Student: The target is a Knr4/Smi1-like domain-containing protein from Streptomyces, with this sequence: MNEHARRLIEVLGTETTPPQQQDWSGIESELQVRLPDDYKEFIEHVGGGRVDGYLYILAPSSLNQHYDLAKSAAERVEVYEEIFEFEDKPAQLEPDGSRIIPWGTTDNGEWLFWRILPGQGPAEFAVLINEARGERWEFQKIGFAEYLTGVLQGEIQSEILSSAFPAGSHDFRKFTHTP

The starting design is a 72-residue minibinder: LSYKRLYIMALGQSQRLIDFKMQEEGPVTEAEVEEIIDHVLDEFITDFLAEDDPEYIKLKADLKERLVKEFV

This is the structural model for those sequences.
Amino acid sequence: MNEHARRLIEVLGTETTPPQQQDWSGIESELQVRLPDDYKEFIEHVGGGRVDGYLYILAPSSLNQHYDLAKSAAERVEVYEEIFEFEDKPAQLEPDGSRIIPWGTTDNGEWLFWRILPGQGPAEFAVLINEARGERWEFQKIGFAEYLTGVLQGEIQSEILSSAFPAGSHDFRKFTHTP
Amino acid sequence: LSYKRLYIMALGQSQRLIDFKMQEEGPVTEAEVEEIIDHVLDEFITDFLAEDDPEYIKLKADLKERLVKEFV
Repeated sequence: MNEHARRLIEVLGTETTPPQQQDWSGIESELQVRLPDDYKEFIEHVGGGRVDGYLYILAPSSLNQHYDLAKSAAERVEVYEEIFEFEDKPAQLEPDGSRIIPWGTTDNGEWLFWRILPGQGPAEFAVLINEARGERWEFQKIGFAEYLTGVLQGEIQSEILSSAFPAGSHDFRKFTHTP
Repeated sequence: LSYKRLYIMALGQSQRLIDFKMQEEGPVTEAEVEEIIDHVLDEFITDFLAEDDPEYIKLKADLKERLVKEFV
């Protein structure tokens, strides 16, 4: 298991299931990108869900479209294309071919993305956060699992995410899925 | 402070919170929809305007009227 994914699971105190096989090639073809191993392994062993009653980790093939990875990615493309017609891009998105793909959202309407530059492999994707209700962007040149672990342990302090997050005791509530 | 950004983002956030509540607790009443929208708008606008600012009051009232119509 990826070291960062393993640490995130430990910090959340959530139980793993036997790895669920995901159609990653289909998902990656739809997104036209390869996704990082730390995210794939987290999803395969735990799935998507709500962290500390606040931050939602998106998952593929979710019954609720608002927590579905691919549907959220398509929505964010449309939203930010419209936003950037009247607002400047942050410096991190100015290079031609830059992309964002959401992996998380919050109860305060913040969005958390992979920031992807042309030619980067999935291990190089960084974290980019948008306040959404305002124009602020926050950047961390680390992966998904390392970022979340750092925030949960108080090693990374976001100026955008709620000051009440993380909670004093961590909780992970998996999305409810019915067969 | 962009009205256009606020509407786009508040609509999306209101949709997500209403849908999440519906999934966890079942059907959501009109009063609960209005409470969620009210909360979202207060959280979004207070970063930019004081609650006693005439512009705050006007902006919130206008956005709330439009947003409630999307759900009720």

How does it sit on the target?

Tutor: All the structures and outcomes here are computed, not measured. On the binder's first helix, K4, R5, I8 and M9 lie against the target's helix around V79, I83 and F86. Farther along, Q13 hydrogen-bonds to the backbone of target D107, while R16, D19, F20 and Q23 meet the target loop carrying N64, H66 and Y67. On the second helix, F44, D47 and F48 gather around target R133.

Student: With that as the baseline, what does the mutation F44->Q do?

Tutor: The variant is far superior by the score and becomes the baseline. The phenylalanine rests on target R133, whereas the glutamine lies against G109. The whole binder shifts: its L1 and S2 reach target E82, its K4 leaves F86, and its R5 leaves I83 and E87. The slimmer side chain may allow a better seating overall.

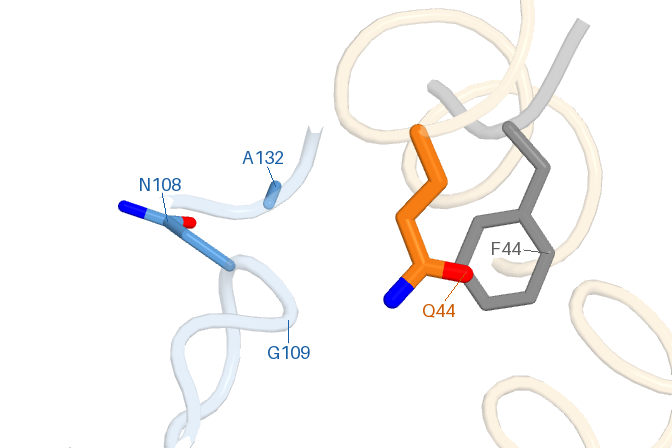
F44->Q near target N108, G109 and A132, with the old binder laid onto the new pose, the old side chain gray, the new one orange and target residues blue. Each close-up shows one of several predicted models, with close polar atoms joined by dashes; the text counts only contacts that most of the models share.

Student: What about reversing a charge with E43->K?

Tutor: The score is essentially unchanged, so E43 stays. Both side chains lean on target N108, a neutral partner that seems indifferent to the charge.

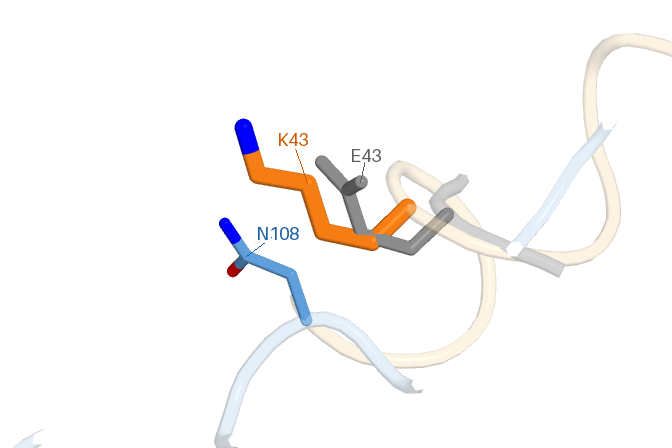
E43->K beside target N108.

Student: And R5->I, on the first helix?

Tutor: This is expected to be a stronger binder, and it is the new baseline. Arginine forms salt bridges with target E78 and E82. Isoleucine gives those up but still nestles against both residues and V79, and binder K4 now pairs with E78. A compact hydrophobic group probably suits the valine and the glutamates' carbon stems.

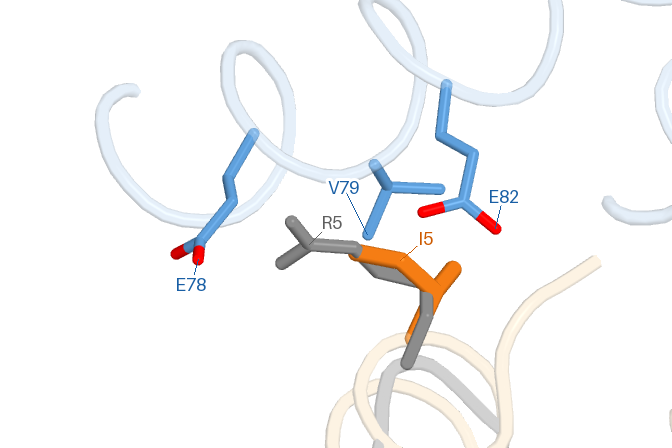
R5->I against target E78, V79 and E82.

Student: Does I8->V make a difference?

Tutor: It scores about level with the baseline, which keeps I8. Valine is one carbon smaller but still touches target E75, so that carbon appears to matter little.

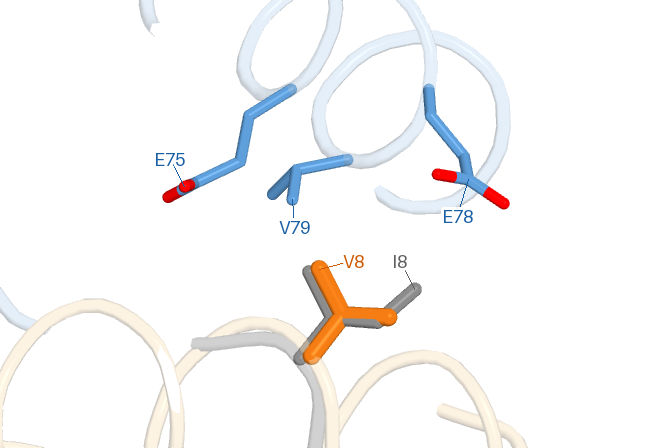
I8->V near target E75, E78 and V79.

Student: How does Q44->V fare?

Tutor: It is expected to be a much weaker binder, and Q44 remains. Glutamine reaches target G109, while valine finds no lasting contact. Binder Q13 also loses its hydrogen bond to the backbone of target T106. Valine may be too short, and its branching next to the backbone is generally awkward in a helix.

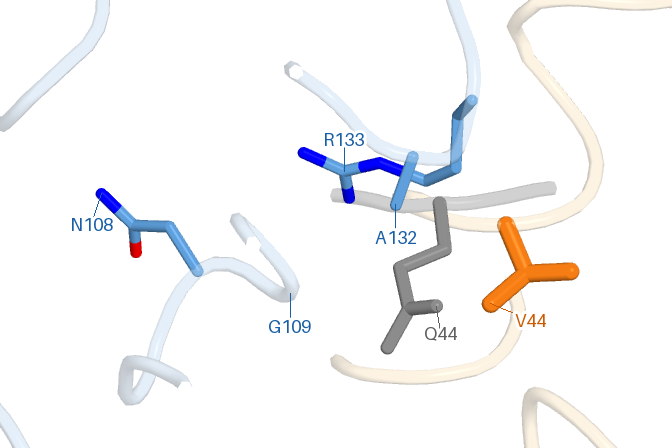
Q44->V near target N108, G109, A132 and R133.

Student: What happens with F48->Y?

Tutor: Predicted binding is much the same, so F48 is kept. Phenylalanine lies on target R133, whereas tyrosine only grazes E87, suggesting that this ring's contact with R133 contributes little.

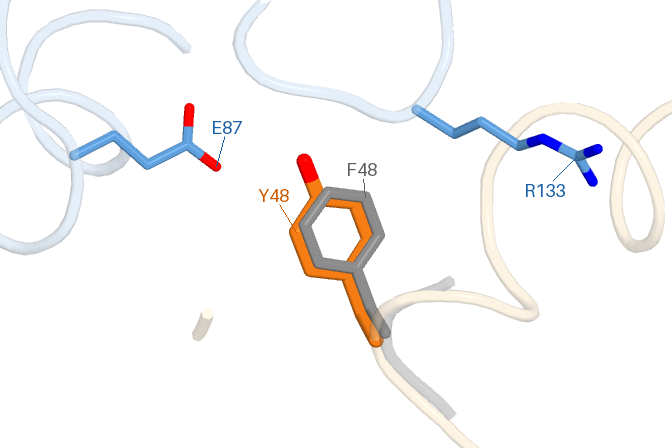
F48->Y with target E87 and R133.

Student: What about S2->R, near the binder's amino terminus?

Tutor: It is neither superior nor inferior by the score, and S2 stays. Serine already hydrogen-bonds to target E82 through both backbone and side chain. Arginine keeps the backbone bond and substitutes a salt bridge, apparently an even trade.

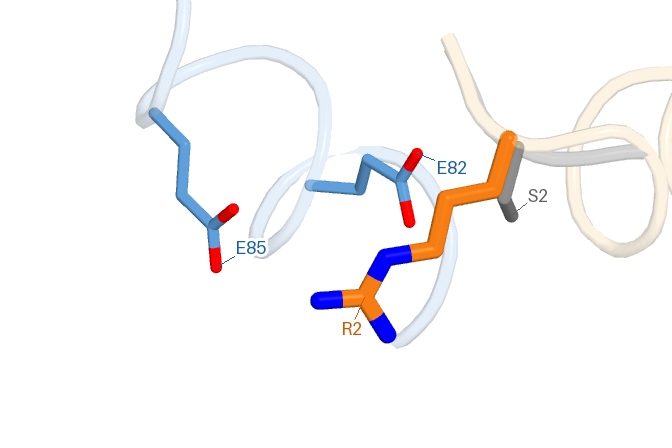
S2->R near target E82 and E85.

Student: And K4->R?

Tutor: The score hardly moves, leaving K4 in place. Either positive side chain makes a salt bridge with target E78.

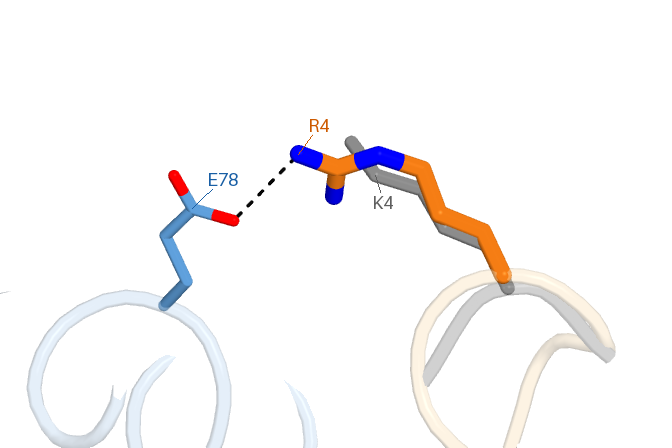
K4->R beside target E78.

Student: What does Q23->W do?

Tutor: That variant is inferior by the score and is set aside. Glutamine hydrogen-bonds to the backbone of target K174 and T176 and lies against F175. Tryptophan only rests on T176. Losing those bonds plausibly costs more than is gained from a new salt bridge between binder E24 and target R50.

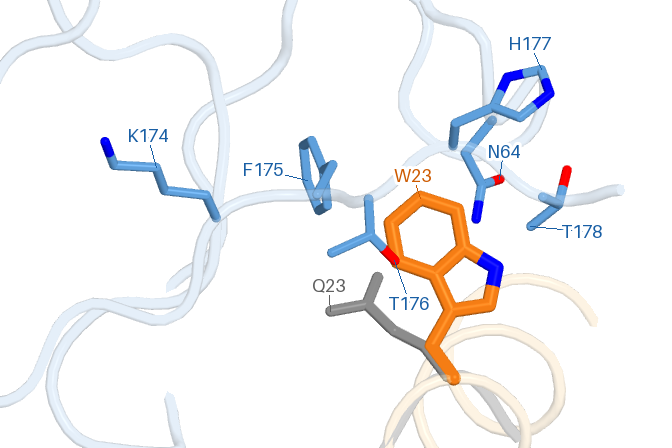
Q23->W near target K174, F175 and T176.

Student: And the same side chain a turn away, F20->W?

Tutor: A weaker binder is expected, so F20 stays. Phenylalanine fits among target R50, Y56, Y67, R173 and F175. Tryptophan loses Y67, while binder L17 and Q44 come away from target Y56 and G109. The larger ring may nudge the binder out of place.

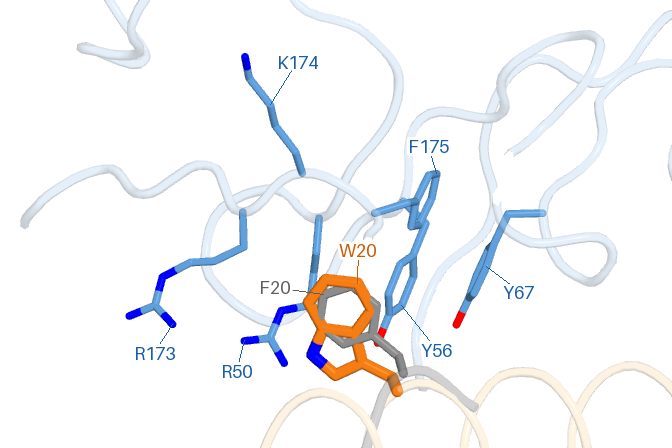
F20->W among target R50, Y56, Y67, R173 and F175.

Student: How about D47->R, on the second helix?

Tutor: By the score it is superior, and it becomes the baseline. Aspartate simply rests against target R133. Arginine keeps that contact, forms a salt bridge with target E87 and hydrogen-bonds to the backbone of A132 and G134. Binder D42 also pairs with target R133. Arginine's length and hydrogen-bond donors likely let it reach partners that aspartate cannot use.

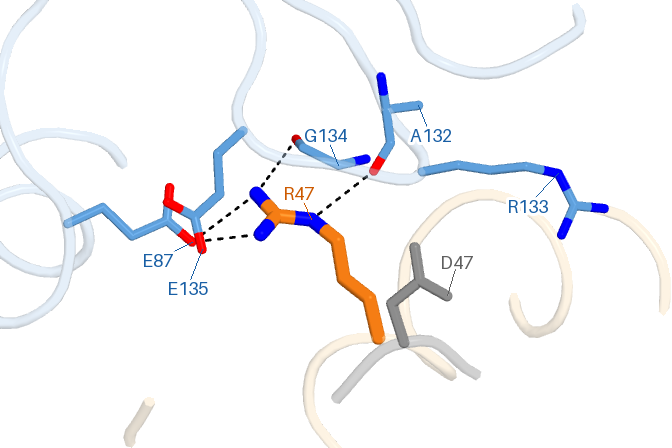
D47->R with target E87, A132, R133 and G134.

Student: What does the reversal K4->E do?

Tutor: Expected binding is about the same, and the baseline retains K4. The salt bridge with target E78 disappears and glutamate finds no stable partner, so that bridge seems dispensable.

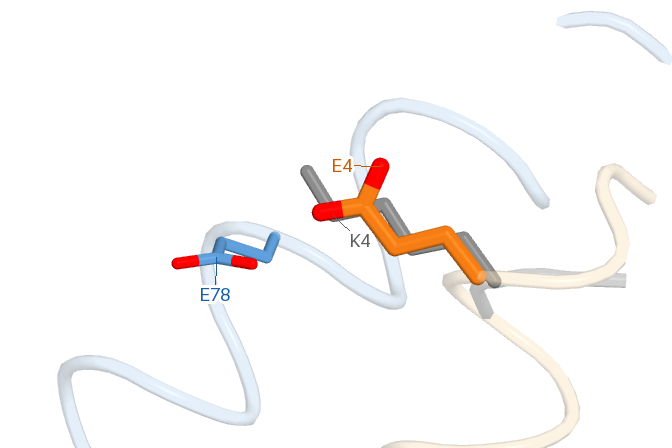
K4->E beside target E78.

Student: And R16->I, in the middle of the first helix?

Tutor: It is far inferior by the score, so R16 stays. Arginine lies against target H66, Y67 and W111, forms a salt bridge with E75 and makes a backbone hydrogen bond to Y67. With isoleucine, the binder cannot be placed reliably, so there are no new contacts to interpret. Presumably this site needs arginine's reach, its charge or both.

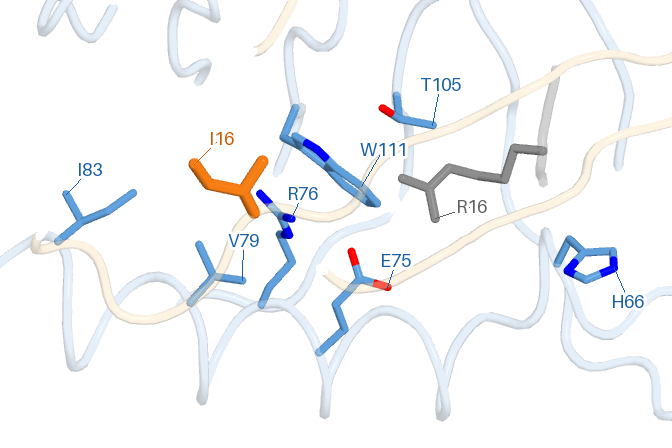
R16->I, with the variant laid onto the earlier pose, near target H66, E75 and W111.

Student: What comes of D19->Q?

Tutor: It roughly ties with the baseline, which keeps D19. Glutamine retains the contact with target H66, touches N64 and hydrogen-bonds to T178. The additions bring no evident benefit, perhaps because surface polar groups bond about as well with water.

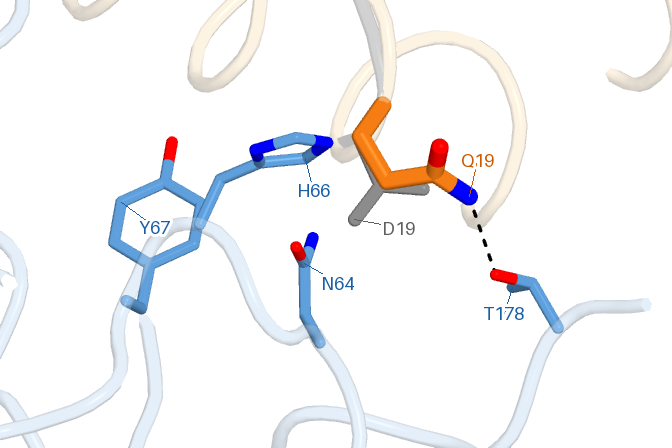
D19->Q near target N64, H66 and T178.

Student: How does K4->R fare now that the baseline carries R47?

Tutor: Again the score is essentially level, and K4 remains. The bridge to target E78 persists, and a new contact between binder F48 and target I83 makes no apparent difference.

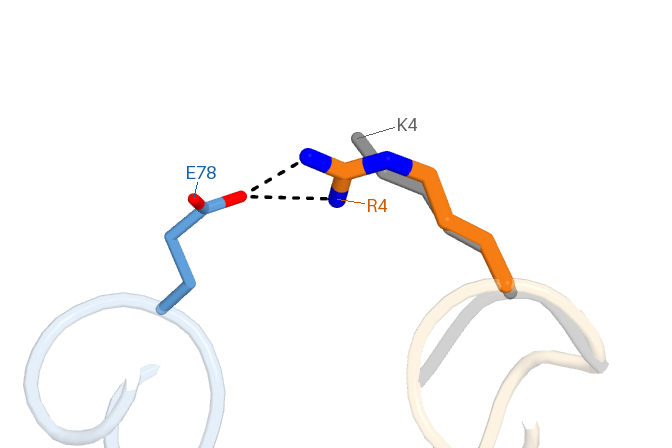
K4->R with target E78.

Student: What about Q15->L?

Tutor: This is expected to be a weaker binder, so Q15 is retained. Both side chains touch target H66, but their neighbours rearrange. Binder R16 gains other contacts while losing its bonds to target E75 and Y67, and binder Q13 loses its bond to T106. The cost may therefore be indirect.

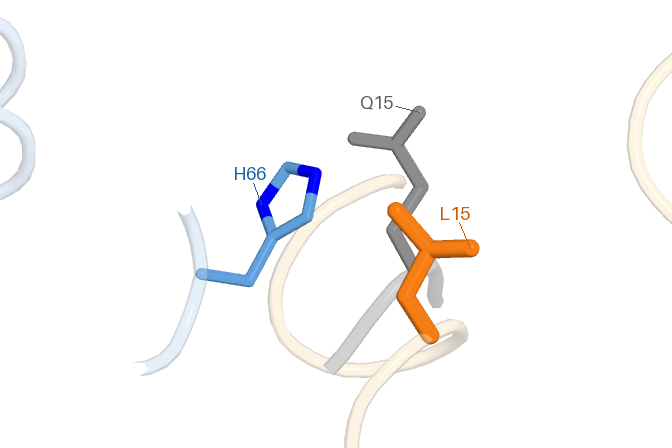
Q15->L beside target H66.

Student: And Q23->W on the present baseline?

Tutor: It is inferior by the score here too, and Q23 stays. Tryptophan now hydrogen-bonds to target T176 and T178, but lacks glutamine's bonds to the backbone of K174 and T176. Binder R16 also loses its bridge to target E75. Both tryptophan variants suggest that glutamine's hold on the backbone matters.

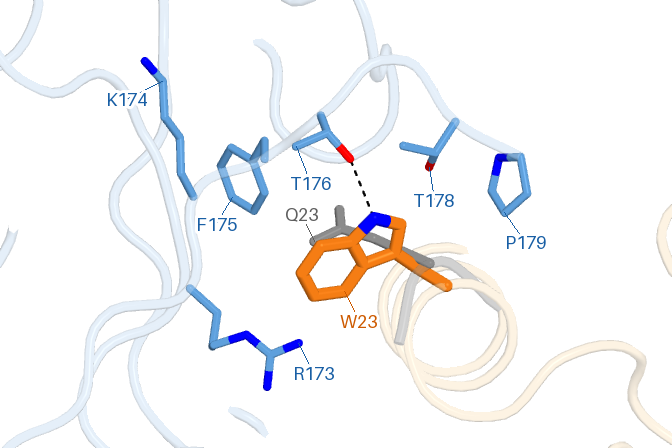
Q23->W near target R173, K174, T176 and T178.

Student: What does Q44->L do?

Tutor: Predicted binding is comparable, so the baseline keeps Q44. Glutamine rests on target G109, while leucine only brushes N108, G109 and A132. The amide thus seems unnecessary. Leucine resembles glutamine in size and in being unbranched next to the backbone, and that combination may set both apart from valine and phenylalanine.

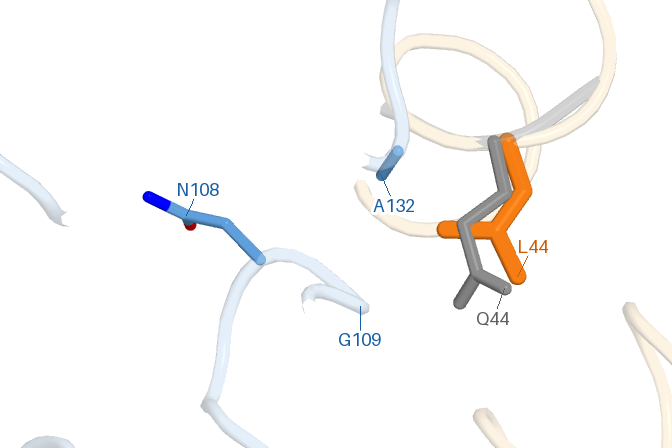
Q44->L near target N108, G109 and A132.

Student: Which design is best overall?

Tutor: The one carrying F44->Q, R5->I and D47->R. It is far superior to the start by the score, and its interface is predicted with confidence: LSYKILYIMALGQSQRLIDFKMQEEGPVTEAEVEEIIDHVLDEQITRFLAEDDPEYIKLKADLKERLVKEFV

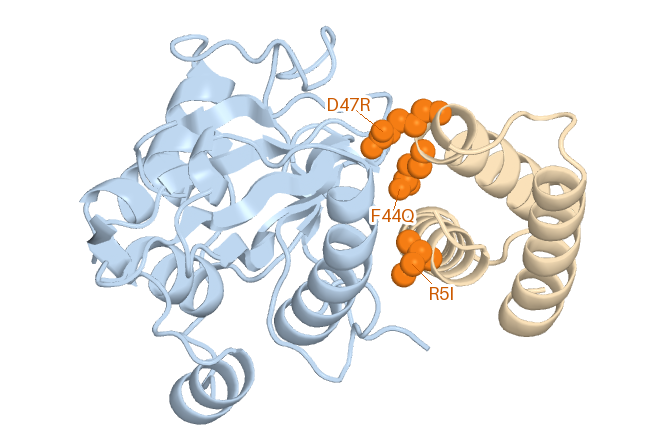
The whole final complex, with the target pale blue, the binder pale orange and the changed side chains I5, Q44 and R47 as orange spheres.

Student: So what does this target want from a binder?

Tutor: On the first helix, the predictions favor a compact hydrophobic residue at 5 against target V79, arginine at 16 between target E75, Y67 and W111, and phenylalanine at 20 among the target's aromatic rings. They favor glutamine at 15, beside target H66, and at 23, where it bonds to the target's backbone. On the second helix, they favor a medium-sized glutamine or leucine at 44 near target G109, and arginine at 47 reaching target E87 and the backbone around R133.

Binder positions 2, 4, 8, 19, 43 and 48 tolerate the mutations tried without gaining from them. The predictions argue most strongly against isoleucine at 16 and valine or phenylalanine at 44, and also against leucine at 15 and tryptophan at 20 or 23.